The target was a DUF2383 domain-containing protein from the Bacteroidota/Chlorobiota group.

Target sequence: MNTAQVRCQKNCKNTCSMLNEALRKETASVQFYEEVLDQCNSPEVRNLFVDMIEQRRAEILIIIQKLNEIHARSQSIDGVIQSFH

Starting minibinder sequence: NLLKDPSFSSEIKQFIILLEQAAKYLEQVKKQSLSLEEVENSENMIDWFMEDNLKEFSKKDLKKIEEHGLLETFKNFSKRMIKEMREKAEKEEQ

Predicted complex (target, then binder):
Amino acid sequence: MNTAQVRCQKNCKNTCSMLNEALRKETASVQFYEEVLDQCNSPEVRNLFVDMIEQRRAEILIIIQKLNEIHARSQSIDGVIQSFH
Amino acid sequence: NLLKDPSFSSEIKQFIILLEQAAKYLEQVKKQSLSLEEVENSENMIDWFMEDNLKEFSKKDLKKIEEHGLLETFKNFSKRMIKEMREKAEKEEQ
Repeated sequence: MNTAQVRCQKNCKNTCSMLNEALRKETASVQFYEEVLDQCNSPEVRNLFVDMIEQRRAEILIIIQKLNEIHARSQSIDGVIQSFH
Repeated sequence: NLLKDPSFSSEIKQFIILLEQAAKYLEQVKKQSLSLEEVENSENMIDWFMEDNLKEFSKKDLKKIEEHGLLETFKNFSKRMIKEMREKAEKEEQ
């Protein structure tokens, strides 16, 4: 797909990359909490981690939504810049 | 359950979680009323998202991801979601 090189412009690209890094950190947290659940028999601790996993999964969806918004804005800015040249 | 497969590195397990959330994101966006431009933007963002996350893997991990069909499964799902969003957008612009 030749538009696969669609990208944030240079300054927006750093923002998209930083958000992708945040996604990787959030998924690492989810993975950790799921591993704790496999080993933990305390109902109070299990309930805490279940809630934390759900919250982090919801935050991941919000970050992905923001990526879509920034990615769309970057494509519009890139088109305007090229029209000056 | 793929997350409990001991042959997967932590990075691959994290990628699987990320793919699950990206799939859920596409299911939510599919329910929205999008223009054709917004559908194309979503498709382009997904393509970029996949490329950016895959560049972080070693060759060993990339081979394991490919062998288990993780990318093929997600790509087939995402193409189906994008197709449904496009058809809905075309119908609404009639």

All structures and binding changes described here were predicted by computation rather than observed in experiments.

## Mutant 1: positions 4 and 17

Binder lysine 4 was changed to arginine, and isoleucine 17 to valine. Lys4, in a loop, had formed a salt bridge with target Asp38, while Ile17, in helix 1, lay against target Thr27, Val30 and Gln31. The mutant ranked about level with the starting sequence, which remained the parent. Arginine preserved the bridge and valine lost only Gln31, so both probably did much the same job as before.

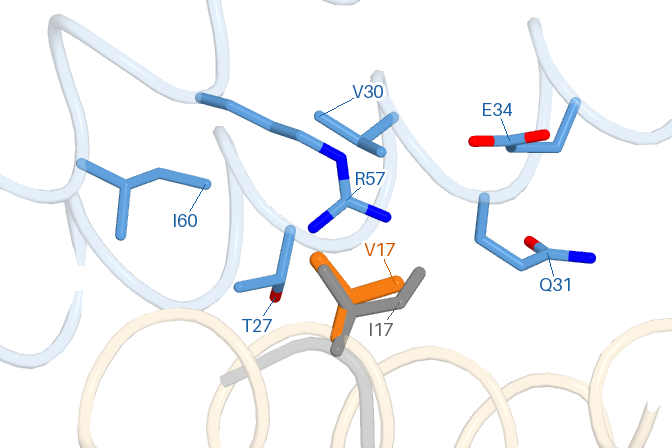
Isoleucine 17 to valine near target Thr27, Val30 and Gln31, with the old side chain gray, the new one orange and target residues blue. In every panel, a dashed line is a polar contact in that particular model; the discussion ignores those that don't recur across predictions.

## Mutant 2: positions 22 and 29

In binder helix 1, alanine 22 became threonine and valine 29 became leucine. Ala22 had grazed target Ile64, and Val29 had no steady partner. The pair was predicted to improve binding and entered the parent sequence. Thr22 still grazed Ile64, and Leu29 just reached target Asn68. Binder Ser42 gained a hydrogen bond to Asn68, while binder Asn53 lost its bonds to target Asn20 and Arg24. These mixed changes offered no clear explanation.

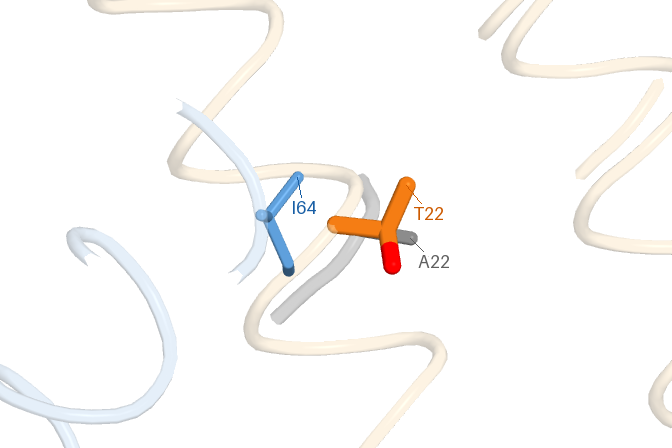
Alanine 22 to threonine, beside target Ile64.

## Mutant 3: position 49

Binder phenylalanine 49, which rested against target Leu23 and Leu67 from helix 2, was mutated to leucine. This mutant ranked better and became the parent sequence. Leucine only brushed those residues and target Asn20. Binder Asn53 regained its hydrogen bond to Asn20, although binder Leu18 lost its packing. A smaller hydrophobic side chain may have let the helix settle more comfortably.

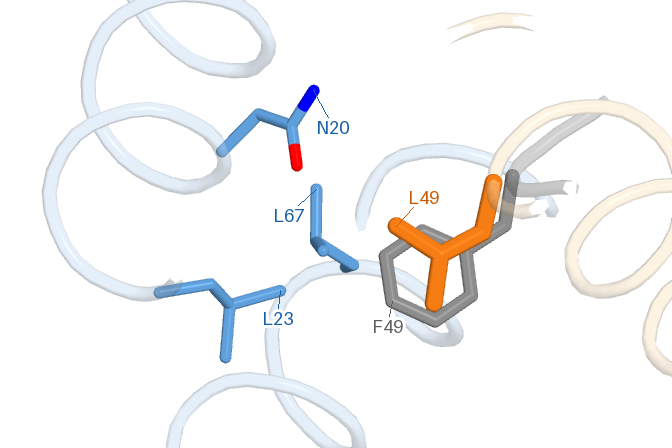
Phenylalanine 49 to leucine, with target Asn20, Leu23 and Leu67.

## Mutant 4: position 20

Glutamate 20 in binder helix 1, the salt-bridge partner of target Arg57, became glutamine. The mutation was predicted to be harmless, but was not kept. Glutamine hydrogen-bonded to the same arginine, suggesting that a neutral polar partner was enough here.

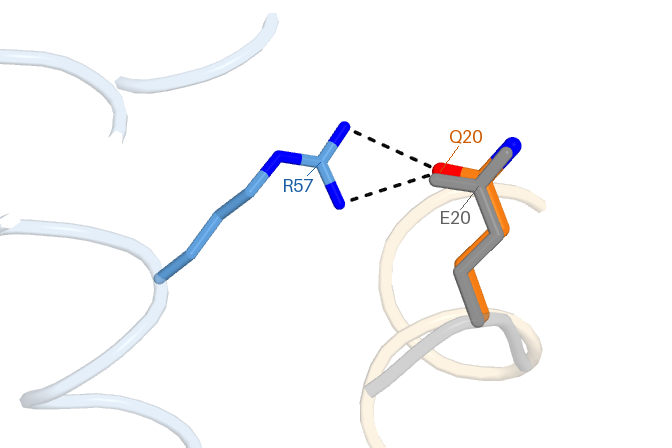
Glutamate 20 to glutamine, opposite target Arg57.

## Mutant 5: position 10

Binder serine 10, in helix 1, was changed to glutamine. Serine had made a hydrogen bond to target Gln31. Predicted binding hardly moved, and the parent sequence stayed. The longer side chain leaned against Gln31 instead, perhaps making up for the lost bond.

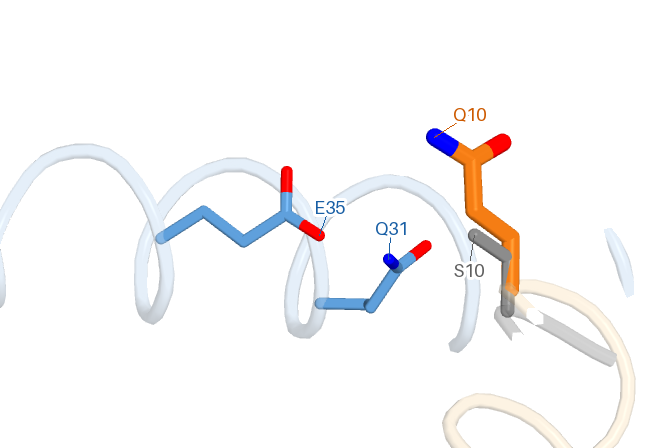
Serine 10 to glutamine, near target Gln31 and Glu35.

## Mutant 6: positions 29 and 55

Binder leucine 29 became lysine, and lysine 55, in helix 2, became glutamine. Leu29 had lightly touched target Asn68, whereas Lys55 had no lasting contact. The mutant ranked alongside the parent sequence and was set aside. Lys29 hydrogen-bonded to target Gln65, and Gln55 remained unengaged. The new bond may have added little because polar groups at an interface's edge also bond readily to water.

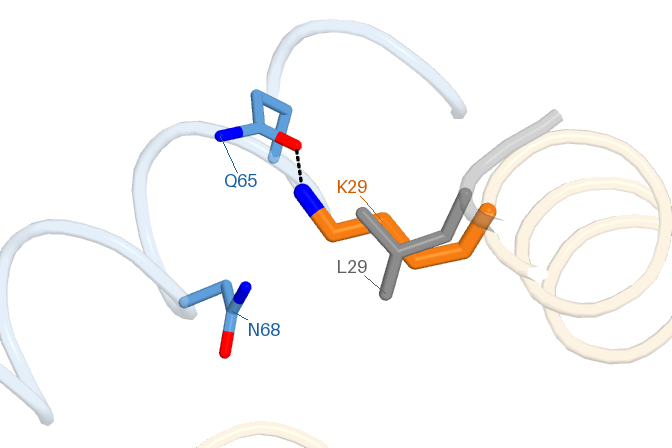
Leucine 29 to lysine, with target Gln65 and Asn68.

## Mutant 7: position 53

Asparagine 53 in binder helix 2, hydrogen-bonded to target Asn20, was mutated to glutamate. This was predicted to impair binding, so asparagine stayed. Glutamate exchanged that bond for a salt bridge with target Arg24, and binder Gln14 and Tyr25 lost hydrogen bonds elsewhere. Binder Asp52 already paired with Arg24, so another negative charge beside it may have cost more than it returned.

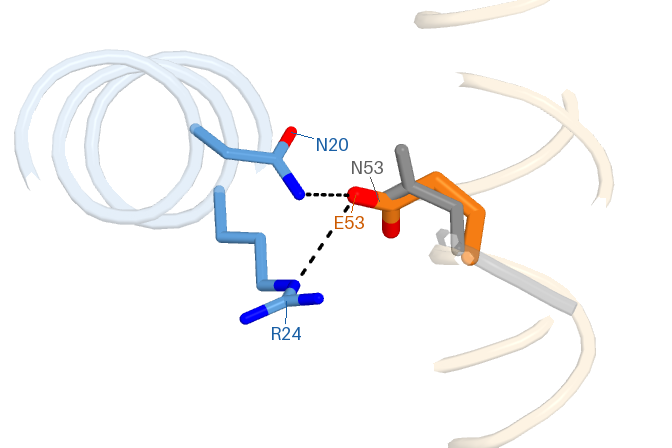
Asparagine 53 to glutamate, near target Asn20 and Arg24.

## Mutant 8: position 17

Binder isoleucine 17, in contact with target Thr27, Val30 and Gln31, was changed to valine, this time alone. The mutation was predicted to be neutral and was not adopted. Valine again held Thr27 and Val30 but not Gln31, which also lost its hydrogen bond from binder Gln14. The shorter branched side chain apparently covered enough of the patch.

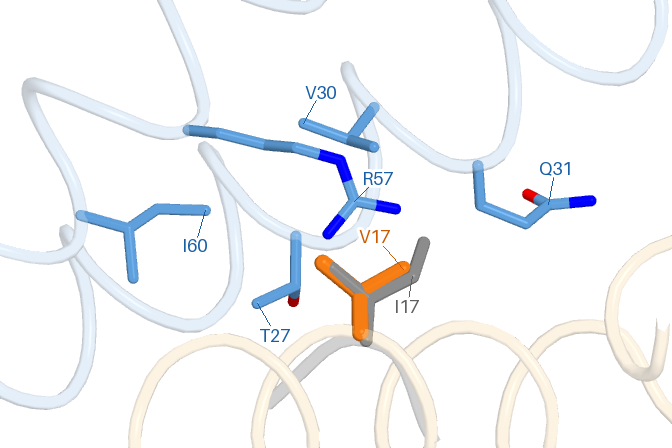
Isoleucine 17 to valine, facing target Thr27, Val30 and Gln31.

## Mutant 9: position 52

Aspartate 52 in binder helix 2 became tyrosine. Aspartate had combined a hydrogen bond to target Asn20 with a salt bridge to target Arg24. The mutant ranked far worse and was discarded. Its complex could not be modelled reliably, leaving the new contacts unknown. Plausibly, a bulky neutral ring could not replace a compact carboxylate at this polar site.

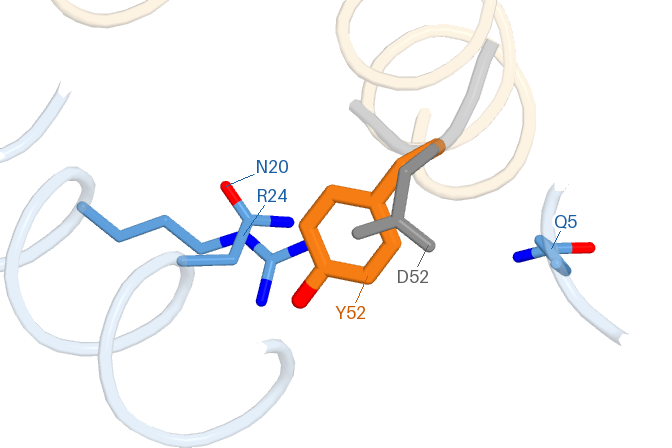
Aspartate 52 to tyrosine, overlaid on the parent's pose, with target Asn20 and Arg24.

## Mutant 10: positions 25 and 29

In binder helix 1, tyrosine 25 was changed to glutamine and leucine 29 to lysine. Tyr25 had lain across target Ile64, Gln65 and Asn68, hydrogen-bonding to Gln65 and Asn68, while Leu29 skimmed Asn68. The mutant was predicted to bind far worse and was dropped. Gln25 kept only the Ile64 contact and the Gln65 bond, and Lys29 rested on Asn68. Loss of the ring was the likelier cause, since mutant 6 had tolerated Lys29, but the mutations could have acted together.

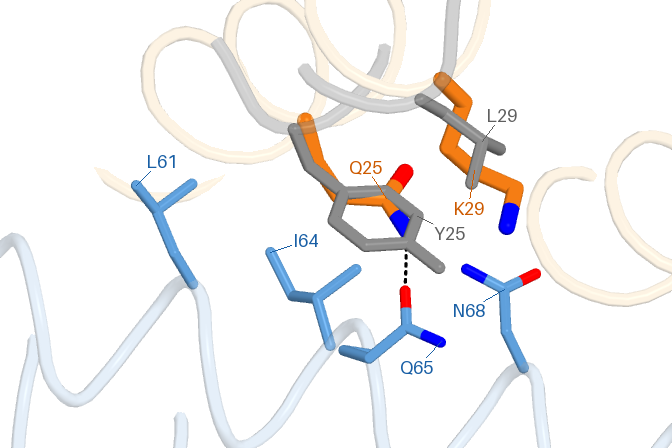
Tyrosine 25 to glutamine and leucine 29 to lysine, with target Ile64, Gln65 and Asn68.

## Mutant 11: position 42

Binder serine 42, which hydrogen-bonded to target Asn68 from helix 2, became tyrosine. The mutation was predicted to be harmful and was not retained. The ring met Asn68 without that bond, and binder Tyr25 lost its bond to target Gln65. Tyrosine probably carried its hydroxyl too far from the backbone to stand in for serine.

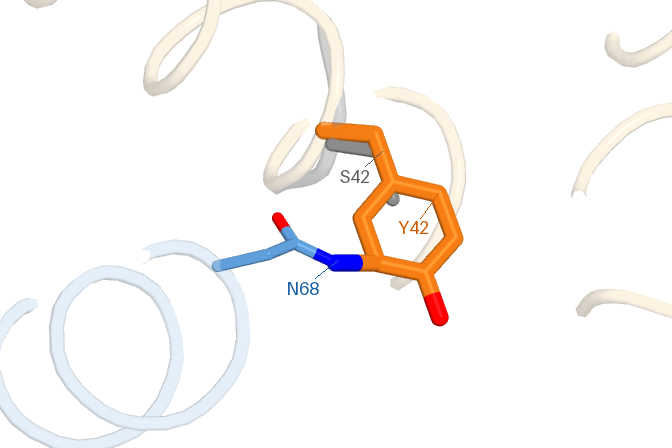
Serine 42 to tyrosine, beside target Asn68.

## Mutant 12: positions 10 and 29

Binder serine 10, bonded to target Gln31, became lysine, and leucine 29, just touching target Asn68, returned to valine. The ranking was essentially unchanged, and the parent sequence stood. Lys10 lay against Gln31, which lost interactions with binder Lys13 and Gln14, and Val29 made no stable contact. Leu29 thus seemed dispensable, hinting that Thr22 had mattered in mutant 2, though neither was tested alone.

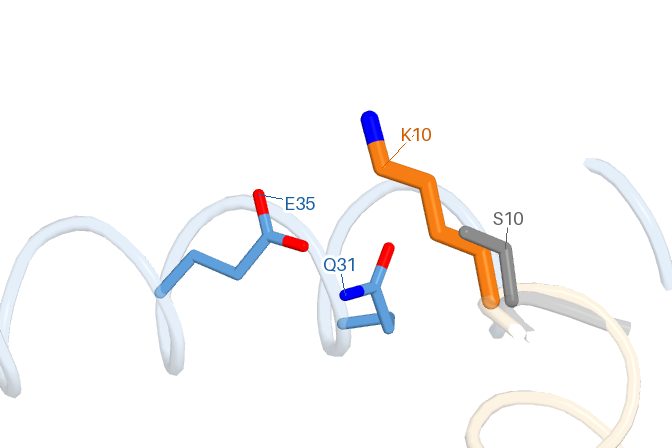
Serine 10 to lysine, near target Gln31 and Glu35.

## Mutant 13: position 25

Binder tyrosine 25, spanning target Ile64, Gln65 and Asn68, was mutated to serine. The mutant was predicted to bind worse, so tyrosine stayed. Serine touched only Ile64 and made no hydrogen bond to the target. A hydroxyl apparently did not suffice without the ring's reach and broad surface.

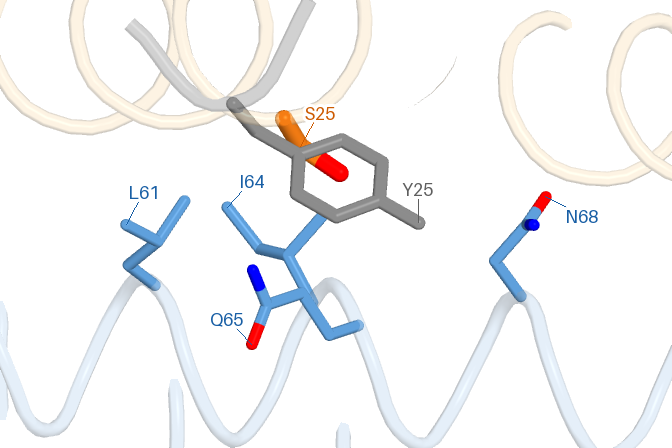
Tyrosine 25 to serine, with target Ile64, Gln65 and Asn68.

## Mutant 14: position 42

Binder serine 42, a hydrogen-bond partner of target Asn68, was changed to threonine. The mutation was predicted to be helpful and joined the parent sequence. Threonine kept the bond. Binder Leu18 and Leu49 gained packing against target Leu23 and Leu67, respectively, while binder Tyr25 lost its packing against Asn68. The added methyl group may have adjusted the fit while leaving the hydroxyl in place.

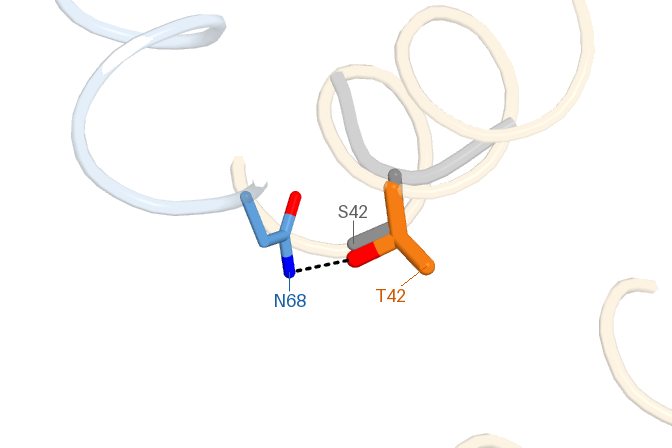
Serine 42 to threonine, beside target Asn68.

## Mutant 15: position 13

Lysine 13 in binder helix 1, lying against target Gln31, became arginine. The mutant was predicted to bind about equally well and was not carried forward. Arginine made the same contact, suggesting that either long, positively charged side chain served.

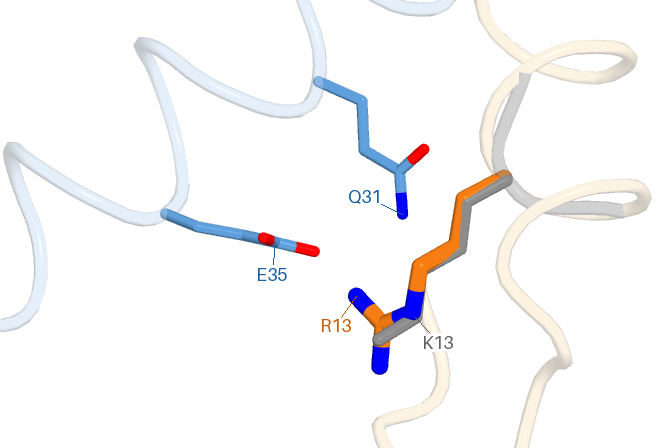
Lysine 13 to arginine, near target Gln31 and Glu35.

## Mutant 16: position 3

Binder leucine 3, a loop residue in marginal contact with target Arg57, became valine. The mutant ranked with the parent sequence and did not replace it. Valine had no persistent contact, and the salt bridge from binder Lys4 to target Asp38 disappeared, as did the bond from binder Tyr25 to target Gln65. These interactions probably contributed little.

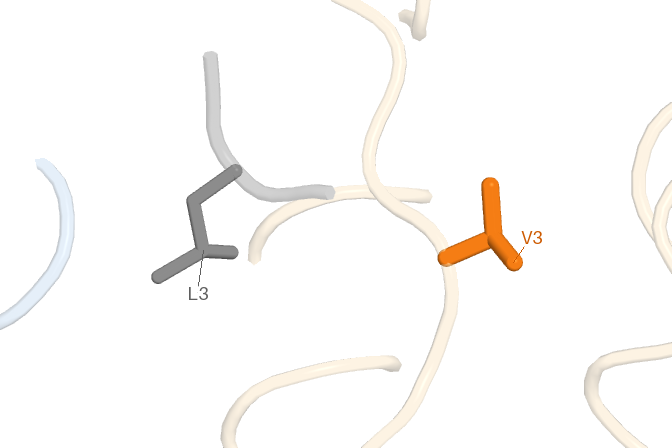
Leucine 3 to valine, with the old binder overlaid on the new pose and no target residue near enough to draw.

## Mutant 17: positions 45 and 49

In binder helix 2, methionine 45 was changed to tyrosine and leucine 49 to isoleucine. Met45 had nestled against target Leu67, Asn68 and His71, and Leu49 against target Asn20 and Leu67. The pair was predicted to impair binding and was rejected. Tyr45 gained target Ile64 but lost His71, while Ile49 merely brushed target Asn20 and Leu23. Contacts along binder helix 1 shifted too, bringing its Lys24 near the like-charged target Arg57. The stiffer side chains may have displaced the binder, but their separate effects were unresolved.

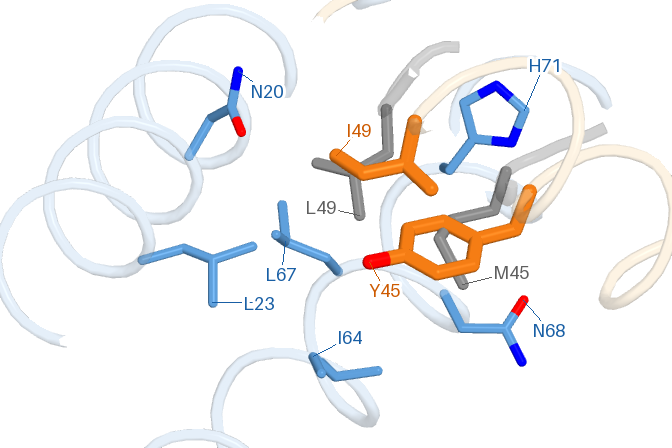
Methionine 45 to tyrosine and leucine 49 to isoleucine, with target Asn20, Leu23, Ile64, Leu67, Asn68 and His71.

## The final design and the target's preferences

Mutant 14 was the best overall and was predicted to bind far better than the start. It carried alanine 22 to threonine, valine 29 to leucine, serine 42 to threonine and phenylalanine 49 to leucine.

Final sequence: NLLKDPSFSSEIKQFIILLEQTAKYLEQLKKQSLSLEEVENTENMIDWLMEDNLKEFSKKDLKKIEEHGLLETFKNFSKRMIKEMREKAEKEEQ

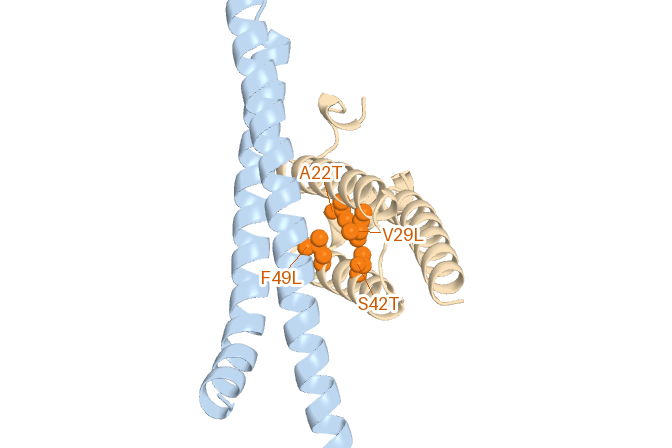
The final complex, with the target pale blue, the binder pale orange and side chains that differ from the start as orange spheres.

On binder helix 1, the predictions favored tyrosine at 25, covering target Ile64 and Gln65 and bonding to target Asn68, and accepted either isoleucine or valine at 17 against target Thr27 and Val30. On helix 2, they favored threonine at 42 for its short reach to target Asn68, leucine over phenylalanine at 49, and aspartate at 52 with neutral asparagine at 53 for the polar site around target Asn20 and Arg24. Binder Gln14, Gln21, Met45 and Trp48 also carried much of the modelled interface, but none was varied alone. Binder positions 3, 4, 10, 13, 20, 29 and 55 appeared tolerant.

The predictions disfavored tyrosine at binder position 42 or 52, glutamate at 53, loss of the ring at 25, and tyrosine at 45 combined with isoleucine at 49. Overall, they favored compact side chains at 42, 49 and 52 together with a large aromatic one at 25.